The starting design is a helical minibinder of 93 residues that lays its second and third helices against a DUF2188 domain-containing protein from Actinomycetes. It covers one face of a target helix, along with a neighboring strand and the loop that follows it.

Target sequence: MTWYWRFLDPDGELMKDDDGGPAGRGVEFPTQSDAESWIGEHWRHLAESGVDSVILYEDERQVYGPMSLQPPE

Starting binder: NLGLSKEELEELEYRDIIENPILLNFLQLLKSMSSKKEVEKQIGSIVNMIKKLASSKRVRKLAKEYLIKAVKKYKKPSVKVDVEKVVEELFNQ

Structure prediction before any mutation:
Amino acid sequence: MTWYWRFLDPDGELMKDDDGGPAGRGVEFPTQSDAESWIGEHWRHLAESGVDSVILYEDERQVYGPMSLQPPE
Amino acid sequence: NLGLSKEELEELEYRDIIENPILLNFLQLLKSMSSKKEVEKQIGSIVNMIKKLASSKRVRKLAKEYLIKAVKKYKKPSVKVDVEKVVEELFNQ
């Protein structure tokens, strides 16, 4: 089982790297807890890079999200 | 920082933890959980994140005390969980 994040821009579009693959390709986690700890640790860098929200996946299943990186207004 | 004591730096770190948007989103998920098992699993996710974010025992203790109060605030009142016991046990693992 492989856990990973997908990133959305402010327009709600899936962010991709230069290869056309989803941004964050190759950042995979063996457990949900590892993925969740990682996003809690790195959220500011992601937001500064243009990420507006994130979606958690387990293999092909969307677990939850989109989850906003913006402070509630 | 030449202008800040150790205690002042720990207070800023504590503030950064409790205002973390991932933490806030994880707390919001509690509002939709109808079972004790779901709530306890979500608490575990938050505790694991705090353990990685908190750089000192003092900051970890402050964040733990905040988490106990926040879980009680966000969870459905109908879901009966001994929040203090669960949080304390998870932080001691």

On binder helix 2, Pro21, Ile22 and Phe26 meet a largely nonpolar patch that includes target Ile39, Gly40, Trp43, Tyr64, Met67 and Leu69. Binder Asn20, in the preceding loop, and Asn25 hydrogen-bond to the target backbone. Helix 3 runs along a more polar stretch, setting binder Ser45, Asn48, Met49, Lys52 and Leu53 against target Glu36, Ser33, Gly40, Ser37 and Glu41, respectively. All structures and effects described here come from a structural model, so they are plausible predictions that no measurement has confirmed. Each variant is built on, and compared with, the best design so far, called the reference.

Ser45Asn is predicted to impair binding. The serine on binder helix 3 hydrogen-bonds to target Glu36, and the asparagine does the same, so the contacts do not explain the difference. The starting design remains the reference.

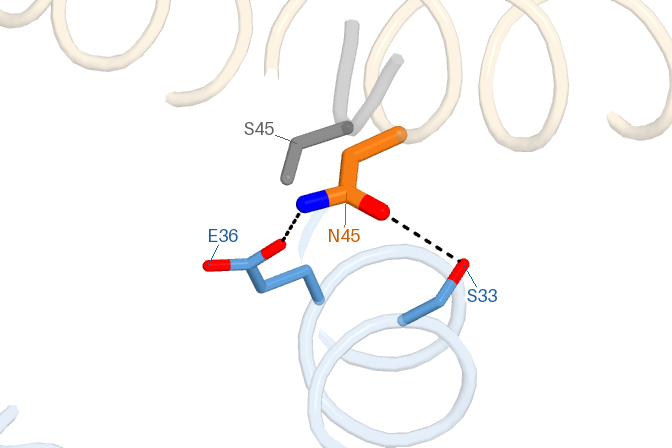
Ser45Asn beside target Ser33 and Glu36, with the old side chain in gray, the new one in orange and target residues in blue. These views use one predicted model apiece and draw its polar contacts as dashes; the text follows the consensus of the predictions, so the two can differ.

Asn20His is strongly disfavored by the calculation. The binder's asparagine hydrogen-bonds to the backbone of target Gly40 while resting against Trp43, and with histidine the model finds no reliable placement for the binder. A backbone partner has little freedom to adjust, so the bond probably depends on the reach and geometry of the small amide.

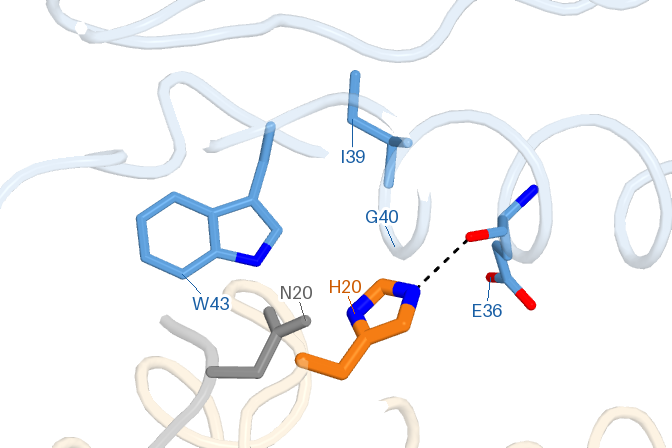
Asn20His with target Glu36, Ile39, Gly40 and Trp43.

Asn20Val/Ile22Tyr/Met49His is predicted to impair binding severely, and no dependable complex emerges. All three original residues touch target Gly40, where the lack of a side chain lets the binder come close. Valine cannot make the asparagine's side-chain hydrogen bond, and the two new rings may crowd this close approach, though the blame cannot be apportioned.

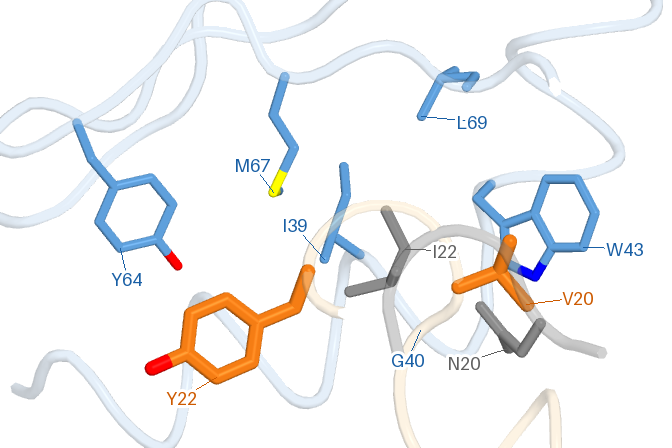
Ile22Tyr and Asn20Val among target Ile39, Gly40, Trp43 and Met67.

Gln42Arg is predicted to improve binding. The glutamine on binder helix 3 has no lasting contact with the target, whereas arginine forms a salt bridge with target Glu36. Its length and positive charge appear to suit a carboxylate that binder Ser45 already engages. This variant becomes the reference.

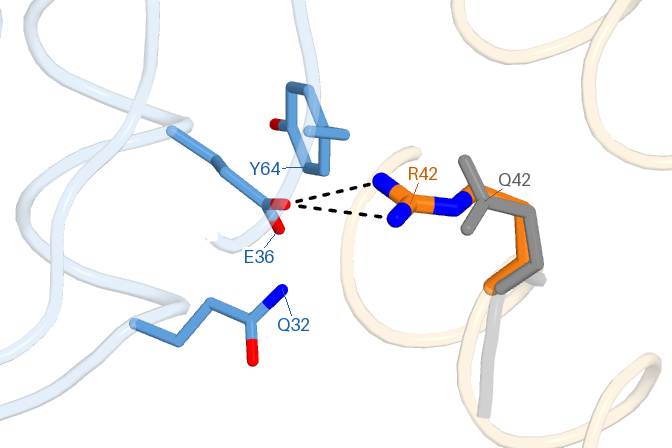
Gln42Arg near target Gln32, Glu36 and Tyr64.

Pro21Trp is disfavored by the calculation. At the start of binder helix 2, proline sits against target Trp43 and Leu69. Tryptophan keeps these partners, extends to target Pro71 and Pro72, and hydrogen-bonds to the backbone of Ser68. Other contacts appear too, but binder Ile22 loses target Met67 and binder Leu24 loses target Pro72. The large ring may win its contacts at the expense of its neighbors' fit, and proline stays.

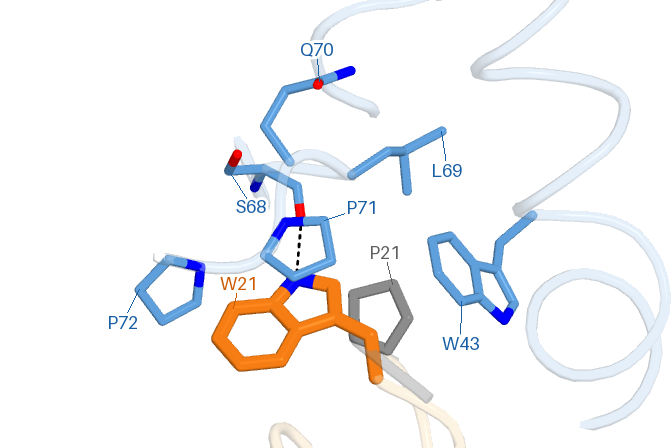
Pro21Trp with target Trp43 and the loop from Ser68 to Pro72.

For Asn20Leu, the prediction is a large loss of binding, with no well-defined docking. Leucine is close to asparagine in size and shape, but its side chain cannot hydrogen-bond to the backbone of target Gly40. Taken with the histidine result, this suggests that the position needs both the polarity and the shape of the amide.

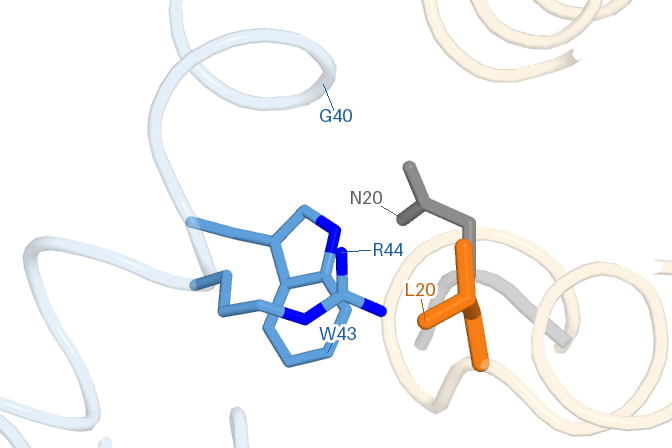
Asn20Leu beside target Gly40, Trp43 and Arg44.

Leu53Lys is predicted to impair binding. Binder Leu53 lies against target Glu41, so a salt bridge might seem within reach, yet the lysine makes no persistent contact. Along helix 3, binder Ser45 and Asn48 also lose their hydrogen bonds, and Lys52 comes away from target Ser37. Leucine may help seat the helix by leaning on the aliphatic part of the glutamate.

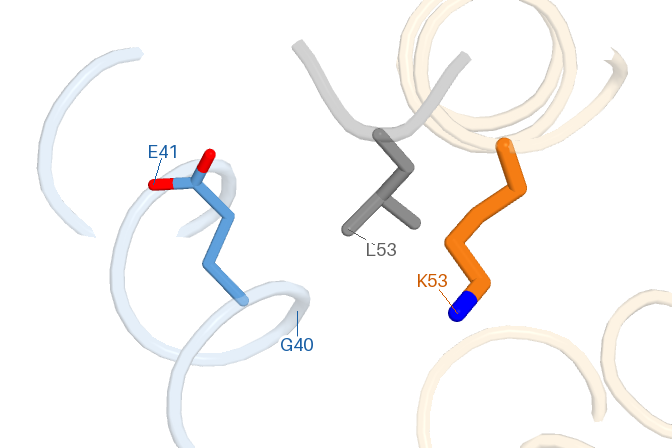
Leu53Lys with target Gly40 and Glu41.

Leu24Lys/Met49Leu/Leu53Arg is disfavored by the calculation. In the reference, binder Leu24 meets target Pro72, Met49 covers target Ser37 and Gly40, and Leu53 rests on target Glu41. Each replacement only grazes the surface. Binder Ile22 also trades target Gly40 and Trp43 for Glu36, which binder Phe26 no longer touches. The packing seems to loosen across both helices, with no single edit identifiable as the cause.

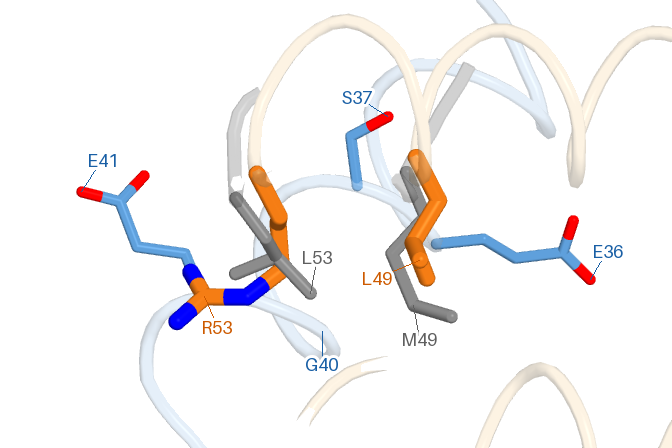
Met49Leu and Leu53Arg opposite target Glu36, Ser37, Gly40 and Glu41.

With Ser45Tyr/Lys52Thr/Leu53Ser, binding is predicted to weaken. The tyrosine gives up the serine's hydrogen bond to target Glu36, bonding instead to Gln32 and lying against Gln32 and Ser33. Farther along the binder helix, threonine scarcely reaches target Ser37 and the new serine loses target Glu41. The tyrosine's contacts, and a new bond from binder Asn20 to target Trp43, apparently fail to cover these losses.

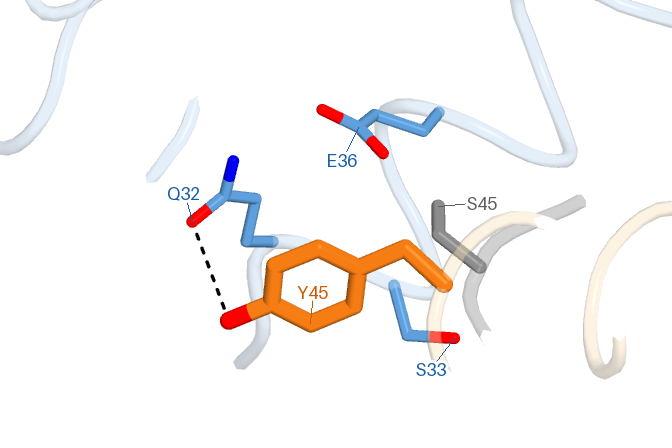
Ser45Tyr near target Gln32, Ser33 and Glu36.

Phe26Tyr is predicted to impair binding. The ring on binder helix 2 still touches target Glu36 and Met67, and the added hydroxyl hydrogen-bonds to target Tyr64, so the contacts alone do not account for the result. One possibility is that stripping water from the hydroxyl costs more than the new bond returns.

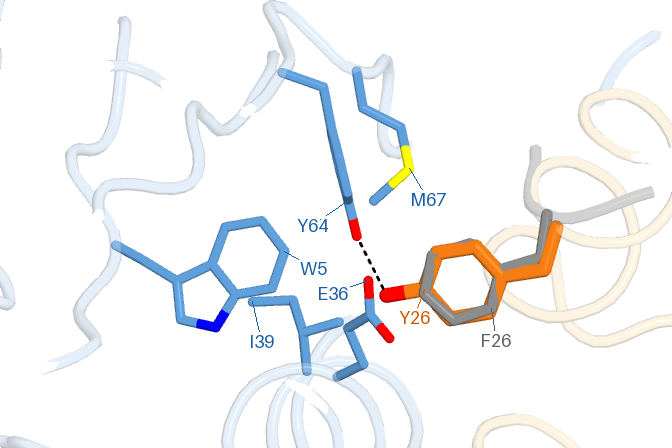
Phe26Tyr among target Trp5, Glu36, Ile39, Tyr64 and Met67.

Asn48Leu leaves predicted binding essentially unchanged. The asparagine's hydrogen bond to target Ser33 gives way to leucine packing against Ser33 and Ser37, and binder Lys52 gains a hydrogen bond to target Ser37. It looks like an even exchange, and the reference keeps its asparagine.

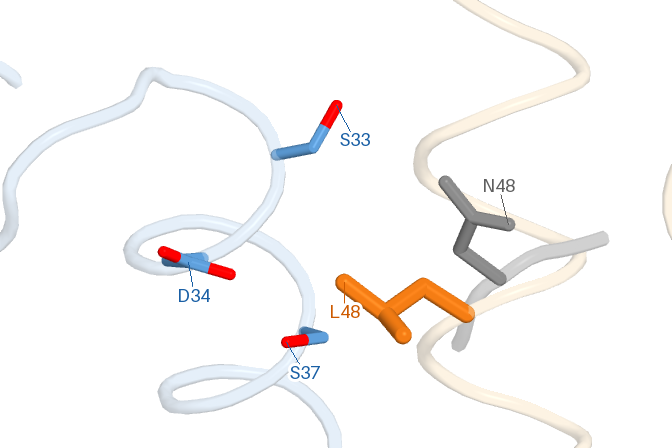
Asn48Leu beside target Ser33, Asp34 and Ser37.

Pro21Lys/Ile22Lys/Met49Gln is heavily disfavored, and the calculation cannot settle on a bound arrangement. Binder Pro21 and Ile22 normally cover target Ile39, Trp43, Met67 and Leu69, while Met49 lies over target Ser37 and Gly40. Burying two lysines against that nonpolar patch is a likely problem, although the glutamine may contribute.

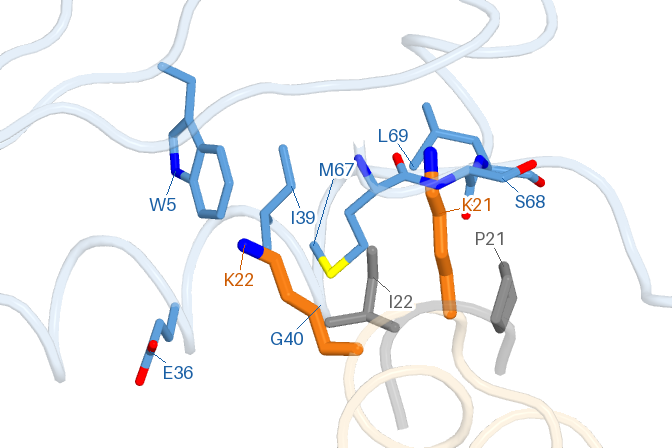
Ile22Lys and Pro21Lys, overlaid on the reference pose, near target Ile39, Gly40, Met67 and Leu69.

Phe26Leu/Leu29Met/Leu90Tyr is favored by the calculation. Binder Leu26 keeps the phenylalanine's contact with target Glu36 but not with Met67. A turn along the helix, Met29 reaches target Tyr64, where the leucine had no stable partner. Binder Leu24 loses target Pro72, and position 90, on helix 5, makes no regular target contact before or after. A flexible methionine against an aromatic ring is a plausible gain, but the edits are not tested separately. All three join Arg42 in the new reference.

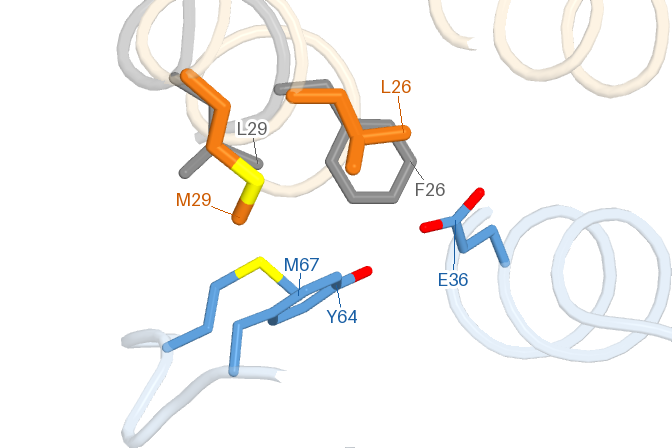
Phe26Leu and Leu29Met with target Glu36, Tyr64 and Met67.

Arg42Leu is predicted to impair binding. The salt bridge to target Glu36 disappears, leucine finds nothing to replace it, and binder Leu26 also loses its hold on that glutamate. A new hydrogen bond from binder Lys41 to target Gln32 evidently does not compensate. Arginine now outperforms both a neutral polar residue and a hydrophobic one here, which points to its charge and reach.

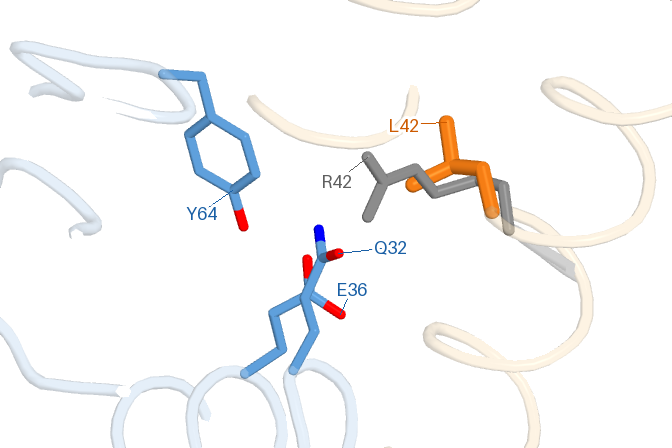
Arg42Leu near target Gln32, Glu36 and Tyr64.

Ile22Leu/Met29Glu/Ser45Arg is predicted to impair binding greatly, and the binder shifts on the target. Whereas Ile22 touches target Ile39, Gly40, Trp43 and Met67, leucine meets only Glu36 and Met67. Binder Glu29 loses the methionine's contact with target Tyr64. Binder Arg45 forms a salt bridge with target Glu36, but Arg42 and Leu26 let go of that residue, and Asn20 loses its bond to target Gly40. New contacts from binder Glu19 to target Arg44 and binder Leu24 to target Pro72 seem a poor return for the disturbed center, whichever edit drives the shift.

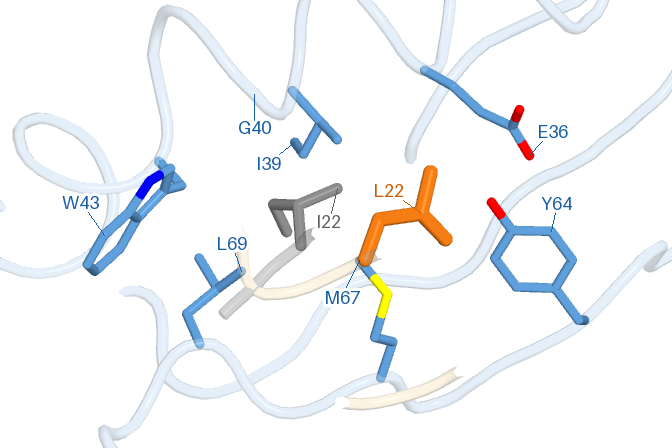
Ile22Leu among target Glu36, Ile39, Gly40, Trp43 and Met67.

Ser45Ala/Asn48Tyr/Lys52Ser is disfavored by the calculation. Alanine lacks the hydroxyl that bonds to target Glu36, and the short Ser52 only brushes target Ser37. Binder Tyr48 replaces the asparagine's bond to target Ser33 with one to Asp34 and spreads over Ser33 and Ser37. As in the earlier variant with a tyrosine on helix 3, a large residue seems unable to make up for two shortened neighbors.

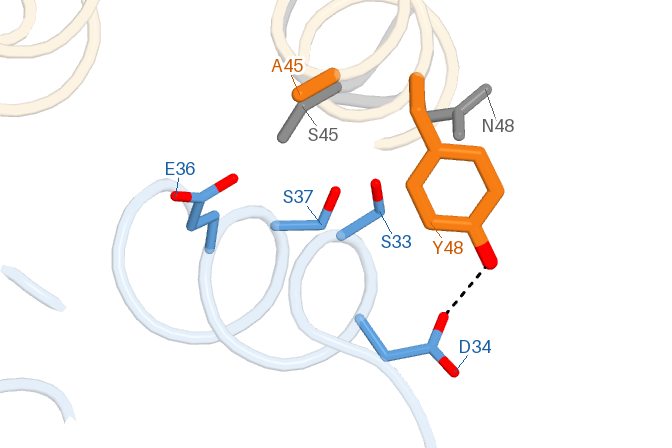
Asn48Tyr and Ser45Ala opposite target Ser33, Asp34, Glu36 and Ser37.

Asn20Ile/Pro21Val/Asn48Val is predicted to weaken binding sharply, leaving no trustworthy model of the complex. The edits remove the amides that bond to target Gly40 and Ser33, along with the proline that fits against target Trp43 and Leu69. Losing Asn20 could be enough, judging by the single edits there, but this variant does not isolate it.

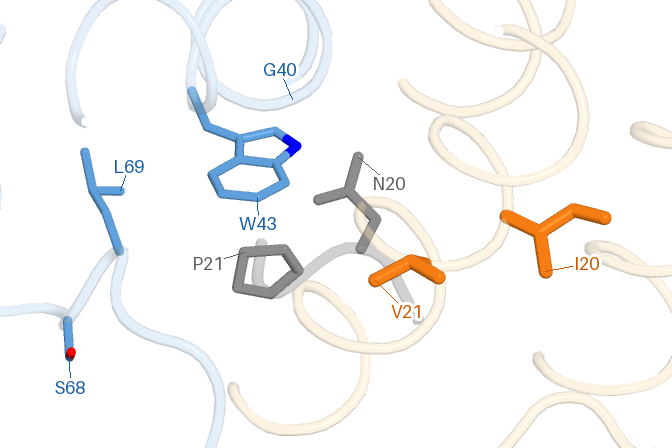
Pro21Val and Asn20Ile, overlaid on the reference pose, near target Gly40, Trp43, Ser68 and Leu69.

Ser45Asn, made on the current reference, is predicted to improve binding and is kept. The asparagine preserves the hydrogen bond to target Glu36 and now also rests against Ser33, while binder Leu24 regains target Pro72. The same edit is disfavored in the starting design, so its value depends on the rest of the binder. Arg42 and Leu26 have since changed the surroundings of target Glu36, and may allow the longer side chain to sit better.

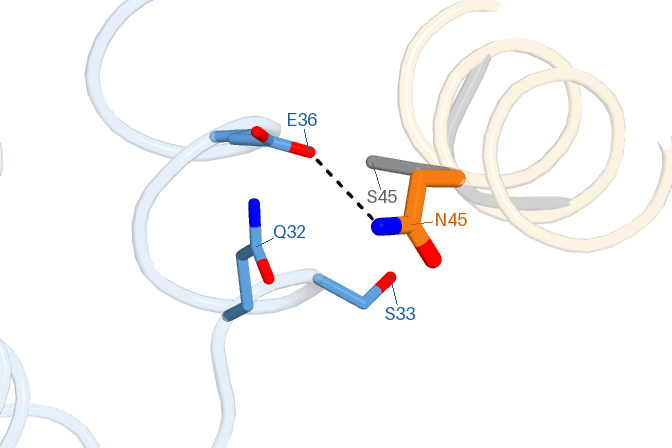
Ser45Asn with target Gln32, Ser33 and Glu36.

This last variant is the best design of the run. It carries Phe26Leu/Leu29Met/Gln42Arg/Ser45Asn/Leu90Tyr, its interface is modelled with confidence, and it is predicted to bind far better than the starting design.

Final binder: NLGLSKEELEELEYRDIIENPILLNLLQMLKSMSSKKEVEKRIGNIVNMIKKLASSKRVRKLAKEYLIKAVKKYKKPSVKVDVEKVVEEYFNQ

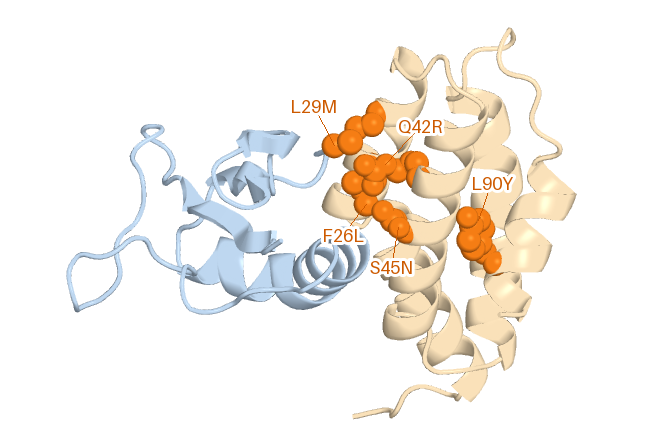
The final complex, with the target in pale blue, the binder in pale orange and the side chains that differ from the start as orange spheres.

The predictions favor, above all, a close fit around target Gly40 and Trp43. That means asparagine at binder position 20 to bond to the target backbone, followed by compact, nonpolar Pro21 and Ile22. Every variant that replaces Asn20 or Ile22 is strongly disfavored, although Ile22 is only ever changed alongside other residues. Farther along helix 2, the best design keeps Asn25 bonded to the backbone of target Ser68 and uses nonpolar Leu24, Leu26 and Met29 against target Pro72, Glu36 and Tyr64.

On helix 3, the calculation favors polar partners for target Glu36: arginine at position 42 and a small hydrogen-bonding residue at 45, with the choice of serine or asparagine depending on context. Position 48 accepts asparagine or leucine, while Met49, Lys52 and Leu53 supply the reach to lie against target Ser37, Gly40 and Glu41. The predictions argue against putting charges on the nonpolar patch, replacing Leu53 with a positive residue merely because a glutamate is near, and adding large aromatic side chains whose new contacts come at the cost of existing ones.